A minibinder against pyruvate synthase subunit PorC

The target was the PorC subunit of pyruvate synthase from Methanothermobacter thermautotrophicus, and the binder had 66 residues. Every structure and outcome here was computed, and none was measured.

Target sequence: MIEIRFHGRGGQGAVTAAEILAKAAFEDGKYSQAFPFFGVERRGAPVMAFTRIDDSPVRRRYQVYNPDYVVVLDEGLVDVVDVFSGLKDDGVVVLNKSGDFQGGDVKVHTIDATGIALETLGRPIVNTVMLGAFAGVTGLVSIDSLIKIIKETFPGKIGEKNAEAARMAYEEIEKLRVNM

Starting design: DDDDLDFVFIDFHRDKDGGKPKVVFIRRNSRDSPEAKKYLANFYDRMARRYGLDEDDVEIEDEDDD

Here is the predicted structure of the unmutated complex.
């Protein structure tokens, strides 16, 4: 069982990202679950969502308290919410940030997903870009399945641009892994 | 730390009907949560539209007391 926590602000699509990841894992032949954290959601307020991925049917029916991975859609959340709360000792964070982040003993992969989104989408819509980066960091879902689900979620030109942005993030991470 | 927490799980698994997702709603410690009601007022419609779900694809479970 792999458990993922998403941190975002209301309107950044953290729940949609969790759903896309779960569906991409299902497309790859895994079992998966996605769910929101219930709370007061307003535009700009901190929100959470979760994905579970396993080789067996997911039967857990409670919140993720100890994630294997954390995805942070908005850099500013690090100052407002404990995005590291309950992260496993070997856990990994994927953070939307230009430049490095000092995570101490925690492994933090940064990517300028906002920059990628502005170049490809013309807007700072980062949730699908961060999924591309996540796929590159973890290998938990194939980039091809992720792209397929993105295009099914966002039809037409918007879906094509979201898929392009996710692939760019995936390839940027893959370059780092290959050149090391 | 709120007693009004409810959960809506979207389980993706394959069954005899070709792997349609199941939606499992679990109410925990609150049947009248205003946040859960507002969320659910739009959630079923979004999921039905997005995944082609019908009544047979939605399960509503009460809280497991054990």
């Amino acid at each position: 069982m792999i458990e993922i926590r998403f941190h975002g602000r209301g309107g950044q699509g953290a729940v949609t990202a969790a759903e896309i990841l779960a569906k991409a894992a299902f497309e790859d032949g895994k079992y998966s679950q996605a769910f929101p954290f219930f709370g007061v959601e307003r535009r700009g307020a901190p929100v959470m969502a979760f994905t579970r991925i396993d080789d067996s049917p997911v039967r857990r029916r409670y919140q993720v308290y100890n994630p294997d991975y954390v995805v942070v859609l908005d850099e500013g959340l690090v100052d407002v919410v404990d995005v590291f709360s309950g992260l496993k000792d070997d856990g990994v964070v994927v953070l939307n940030k230009s430049g490095d982040f000092q995570g101490g003993d925690v492994k933090v992969h940064t990517i300028d997903a906002t920059g990628i989104a502005l170049e490809t989408l013309g807007r700072p819509i980062v949730n699908t870009v961060m999924l591309g980066a996540f796929a590159g960091v973890t290998g938990l879902v194939s980039i091809d399945s992720l792209i397929k689900i993105i295009k099914e979620t966002f039809p037409g030109k918007i879906g094509e641009k979201n898929a392009e942005a996710a692939r760019m993030a995936y390839e940027e991470i893959e370059k780092l892994r290959v050149n090391m | 730390d709120d007693d009004d927490l409810d959960f809506v799980f979207i389980d993706f698994h394959r069954d005899k009907d070709g792997g349609k997702p199941k939606v499992v709603f679990i109410r925990r410690n609150s049947r009248d949560s205003p946040e859960a009601k507002k969320y659910l007022a739009n959630f079923y419609d979004r999921m039905a539209r997005r995944y082609g779900l019908d009544e047979d694809d939605v399960e509503i479970e009460d809280e497991d007391d054990d």

The binder's first strand lay along a target strand, with binder I10 and F12 making backbone hydrogen bonds to target A34 and S32. Binder F9 packed against target Q33, F35, R61 and Y62, and binder F12 against target A22, K23 and F26. From the binder's helix, Y39 reached target P36 and F38. Each step edited the binder, starting from the incumbent, the best design so far.

Step 1. With I10F and Y39W in place, the binder was predicted to bind about as well as before. Both edits enlarged interface side chains: first-strand I10 had touched target E19, and helical Y39 had lain against target P36 and F38. The variant could not be placed reliably on the target, so its contacts offered no explanation. The starting design remained the incumbent.

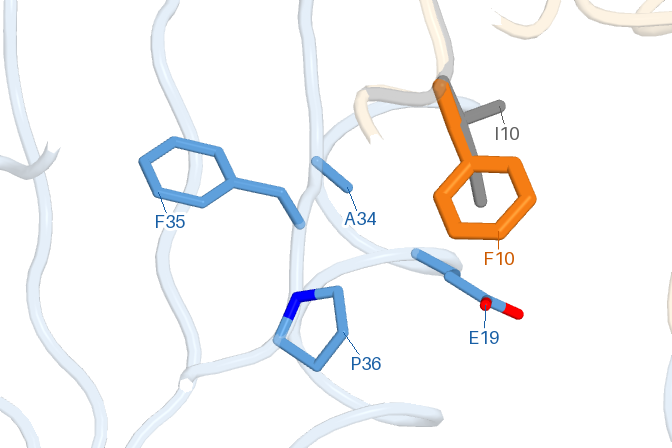
I10F is shown near target E19, A34, F35 and P36, with the old side chain gray, the new one orange and target residues blue. Only one of the repeated predictions is pictured each time, with dashes for its possible hydrogen bonds; the text counts only contacts that most of the models share.

Step 2. The predicted effect of F9Y and E35K on binding was unfavorable, and both were dropped. The first added a hydroxyl to the ring beside target F35 and Y62; the second reversed a helix charge that only grazed target F38. Burying a hydroxyl can be costly, but without a trustworthy pose neither edit could be singled out.

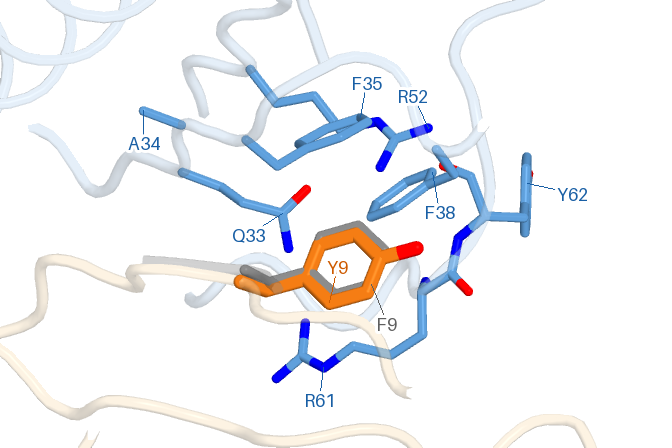
F9Y is shown with target Q33, F35, R61 and Y62.

Step 3. Once I10N was introduced, the modelled interaction weakened, and the edit was discarded. Again no dependable pose emerged. Asparagine is polar and suits strands less well than isoleucine or phenylalanine, so it may have unsettled the backbone pairing with target A34.

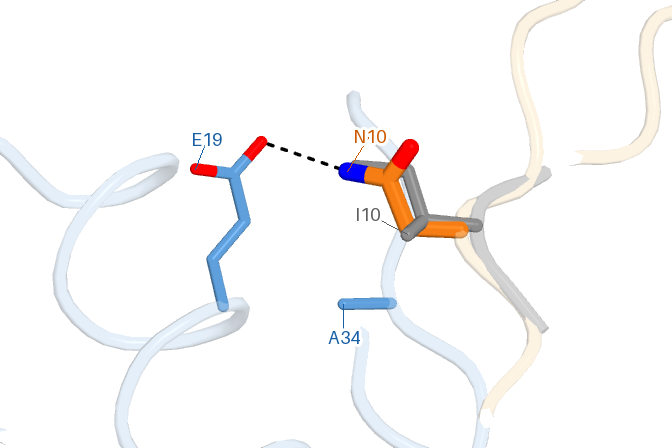
I10N is shown with target E19 and A34.

Step 4. I26T gave a better predicted binder and became the incumbent. On the second strand, isoleucine had simply packed against target R61. Threonine, also branched and comfortable in a strand, kept that contact and added a hydrogen bond, which plausibly explained the gain. Binder R28 also bonded to the backbone of target R61, and binder D2 to target Y65, while binder R50 lost a salt bridge to target E19.

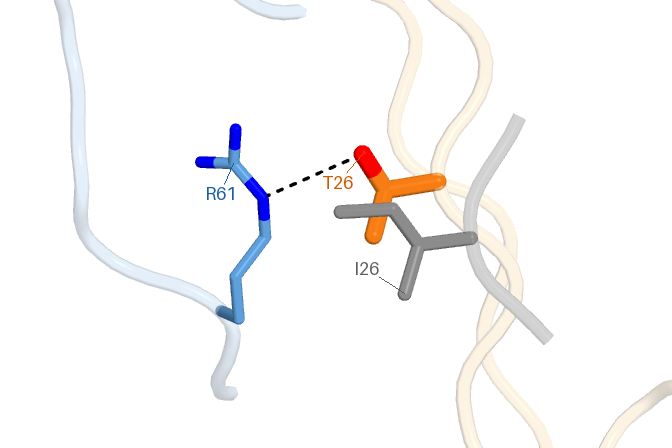
I26T is shown beside target R61, with the old binder laid onto the new pose.

Step 5. After D11N, H13E and D54T, predicted affinity was higher, and all three were carried forward. On the first strand, N11 kept its predecessor's hydrogen bond to target Q33 but traded a salt bridge with target R61 for a bond to the backbone of target V58, something an amide can donate and a carboxylate cannot. Nearby, H13 had rested on target Y31, which E13 only brushed. Loop position 54 had no lasting contact either way. The credit could not be divided.

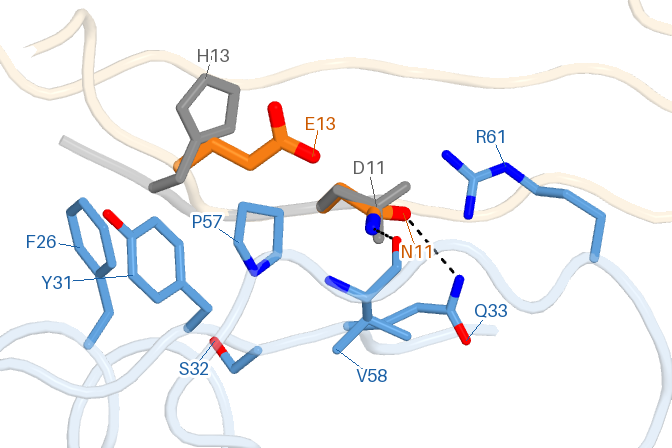
D11N and H13E are shown with target Y31, Q33, V58 and R61.

Step 6. In silico, F7E, F12W and R28A looked like a downgrade, so the incumbent stood. First-strand F7 had packed on target F35 and Q63, whereas glutamate hardly engaged the surface. W12 kept the contacts of F12. Alanine on the second strand could not replace R28's bond to the backbone of target R61, and binder D2 lost its hold on target Q63 and Y65. Any of these changes might have contributed.

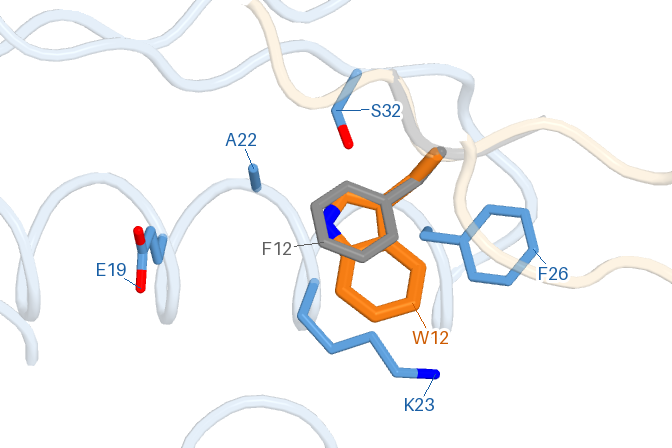
F12W is shown with target A22, K23, F26 and S32.

Step 7. With F7K and R50F, the binder was expected to bind better, and both were kept. K7 gave up the packing on target F35, only skimming target F38 and Q63. In the loop after the helix, R50 had by now been contacting target E152 and P155; F50 instead settled against target K23, F26 and I149. Their ring and aliphatic carbons suit an aromatic partner, making R50F the likelier contributor, though it was not tested alone.

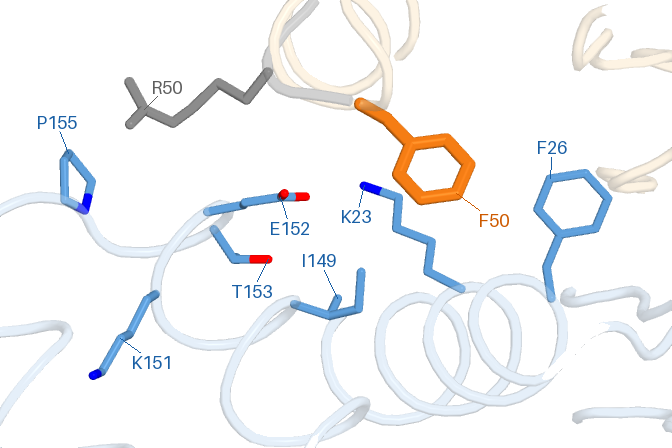
R50F is shown with target K23, F26, I149, E152 and P155.

Step 8. F25L and Y51K had a favorable computed effect and joined the incumbent. Second-strand position 25 made no persistent target contact with either residue. In the loop, K51 preserved the tyrosine's packing on target F26 and replaced its hydrogen bond to target E27 with a salt bridge, perhaps outweighing repulsion from nearby target K148. Binder R14 and R49 also gained bonds to the backbones of target F26 and T153, respectively.

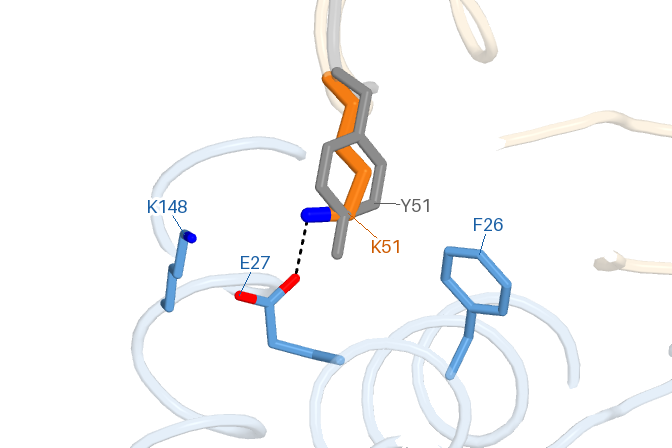
Y51K is shown with target F26, E27 and K148.

Step 9. Once R27I, F43A and K51Y were introduced, predicted binding weakened, and none was kept. The restored Y51 touched target I149 and hydrogen-bonded to target E27, but the salt bridge and the contact with target F26 were gone. This fitted a preference for lysine. However, second-strand R27 and helical F43, which like their replacements stayed off the target, might have supported the binder's fold.

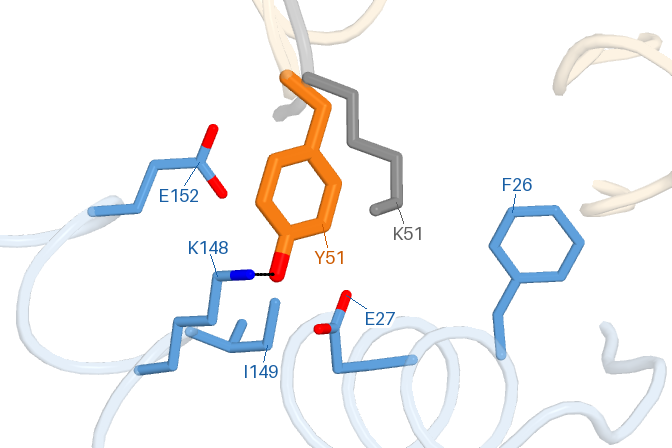
K51Y is shown with target F26, E27, K148 and I149.

Step 10. F12W with E63S gave a poorer predicted binder, leaving the incumbent unchanged. The larger ring retained its old partners and also reached target E19, Q33 and A34. On the third strand, serine lost a faint contact with target R61, and elsewhere binder R49 lost its bond to target T153. Broader contact did not ensure improvement, although tryptophan's own effect was not isolated.

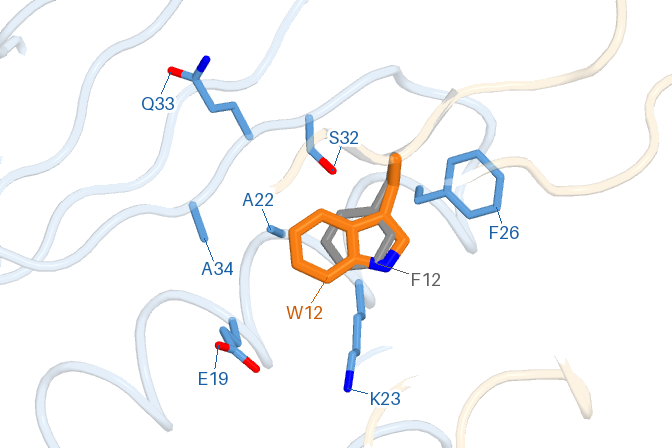
F12W is shown with target E19, A22, K23, F26, Q33 and A34.

Step 11. After D65N, predicted affinity was about the same, and the edit was not adopted. Neither residue in the binder's tail held a steady target contact, so removing this charge probably mattered little.

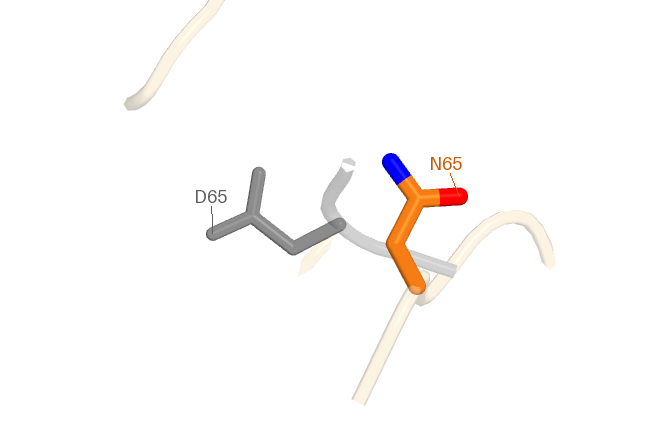
D65N is shown, with no target residue close enough to draw.

Step 12. F9L, F12Y and E61I looked like a wash in silico, so the incumbent stayed. L9 retained target Q33, F35 and R61 as neighbors but lost target Y62, while Y12 reproduced the contacts of F12. On the third strand, I61 gave up binder E61's salt bridge to target R61. The first-strand sites seemed to tolerate these similar side chains, though gains and losses might have cancelled.

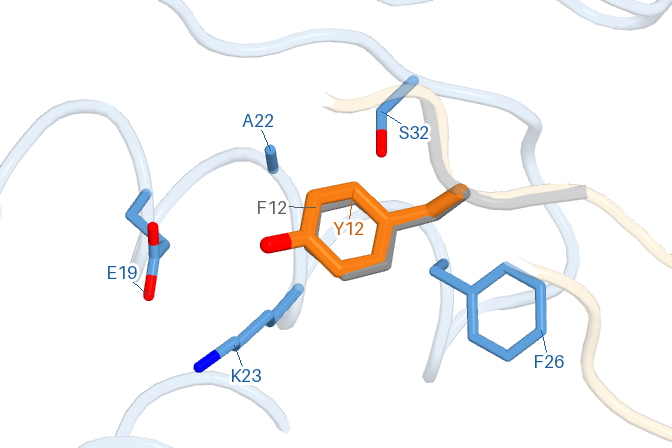
F12Y is shown with target A22, K23, F26 and S32.

Step 13. With D2E, F12N and E13K, the binder was predicted to bind far worse, and all were rejected. N12 still bonded to target S32 and touched target F26, but no longer packed against target A22 and K23. K13 lost the contact E13 now had with target Y31 and brought positive charge near target R61. Near the binder's N terminus, E2 exchanged target Y65 for target F37 and hydrogen-bonded to target Q63. Lost nonpolar packing and charge repulsion were plausible, inseparable causes.

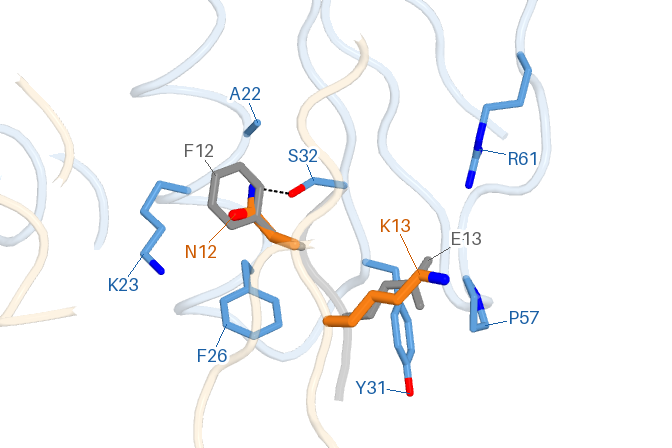
F12N and E13K are shown with target A22, K23, F26, Y31 and R61.

Step 14. K38R had essentially no predicted effect and was left out. The helix lysine had no regular target partner, and arginine, with the same charge, only just reached target E41.

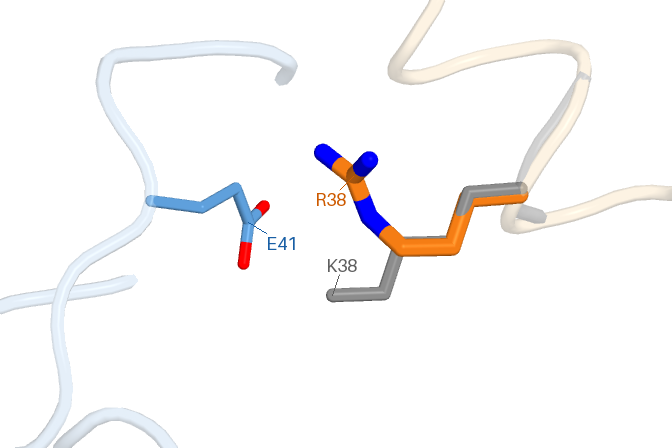
K38R is shown with target E41.

Step 15. Once E13D was introduced, the modelled interaction persisted much as before, and the incumbent was retained. The shorter first-strand acid still lay against target Y31 and added target P57, suggesting that chain length mattered little here.

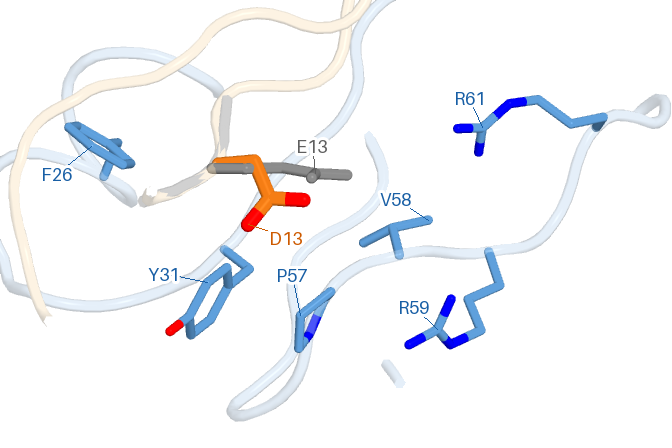
E13D is shown with target Y31 and P57.

The best design came from step 8 and carried F7K, D11N, H13E, F25L, I26T, R50F, Y51K and D54T. It was predicted to bind far better than the start, with a confidently modelled interface.

Final design: DDDDLDKVFINFERDKDGGKPKVVLTRRNSRDSPEAKKYLANFYDRMARFKGLTEDDVEIEDEDDD

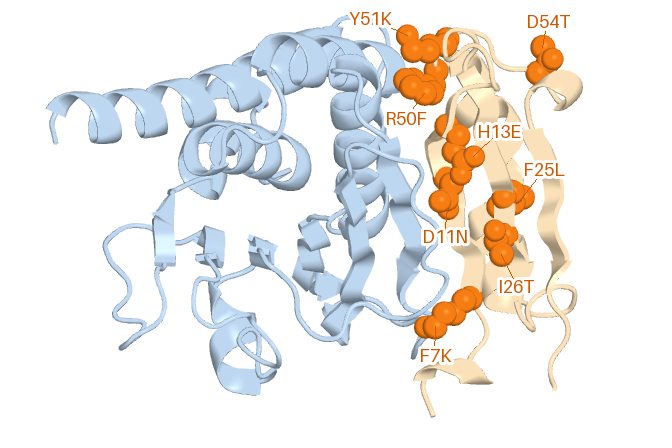
The whole final complex is shown with the target pale blue, the binder pale orange and side chains that differ from the start as orange spheres.

The predictions favored a binder strand paired with target S32 and A34, carrying a hydrophobic residue at position 9, a strand-friendly one at 10, and phenylalanine or perhaps tyrosine at 12. Around target R61, they favored threonine at binder position 26, the only gain traced to a single edit. The better designs also had asparagine at binder position 11, an acid at 13, phenylalanine at 50 against target K23, F26 and I149, and lysine at 51 beside target E27, while retaining binder R28 and Y39. The predictions argued against asparagine at binder position 10 and, less certainly because other edits came along, tyrosine at 9, tryptophan or asparagine at 12, lysine at 13 and alanine at 28.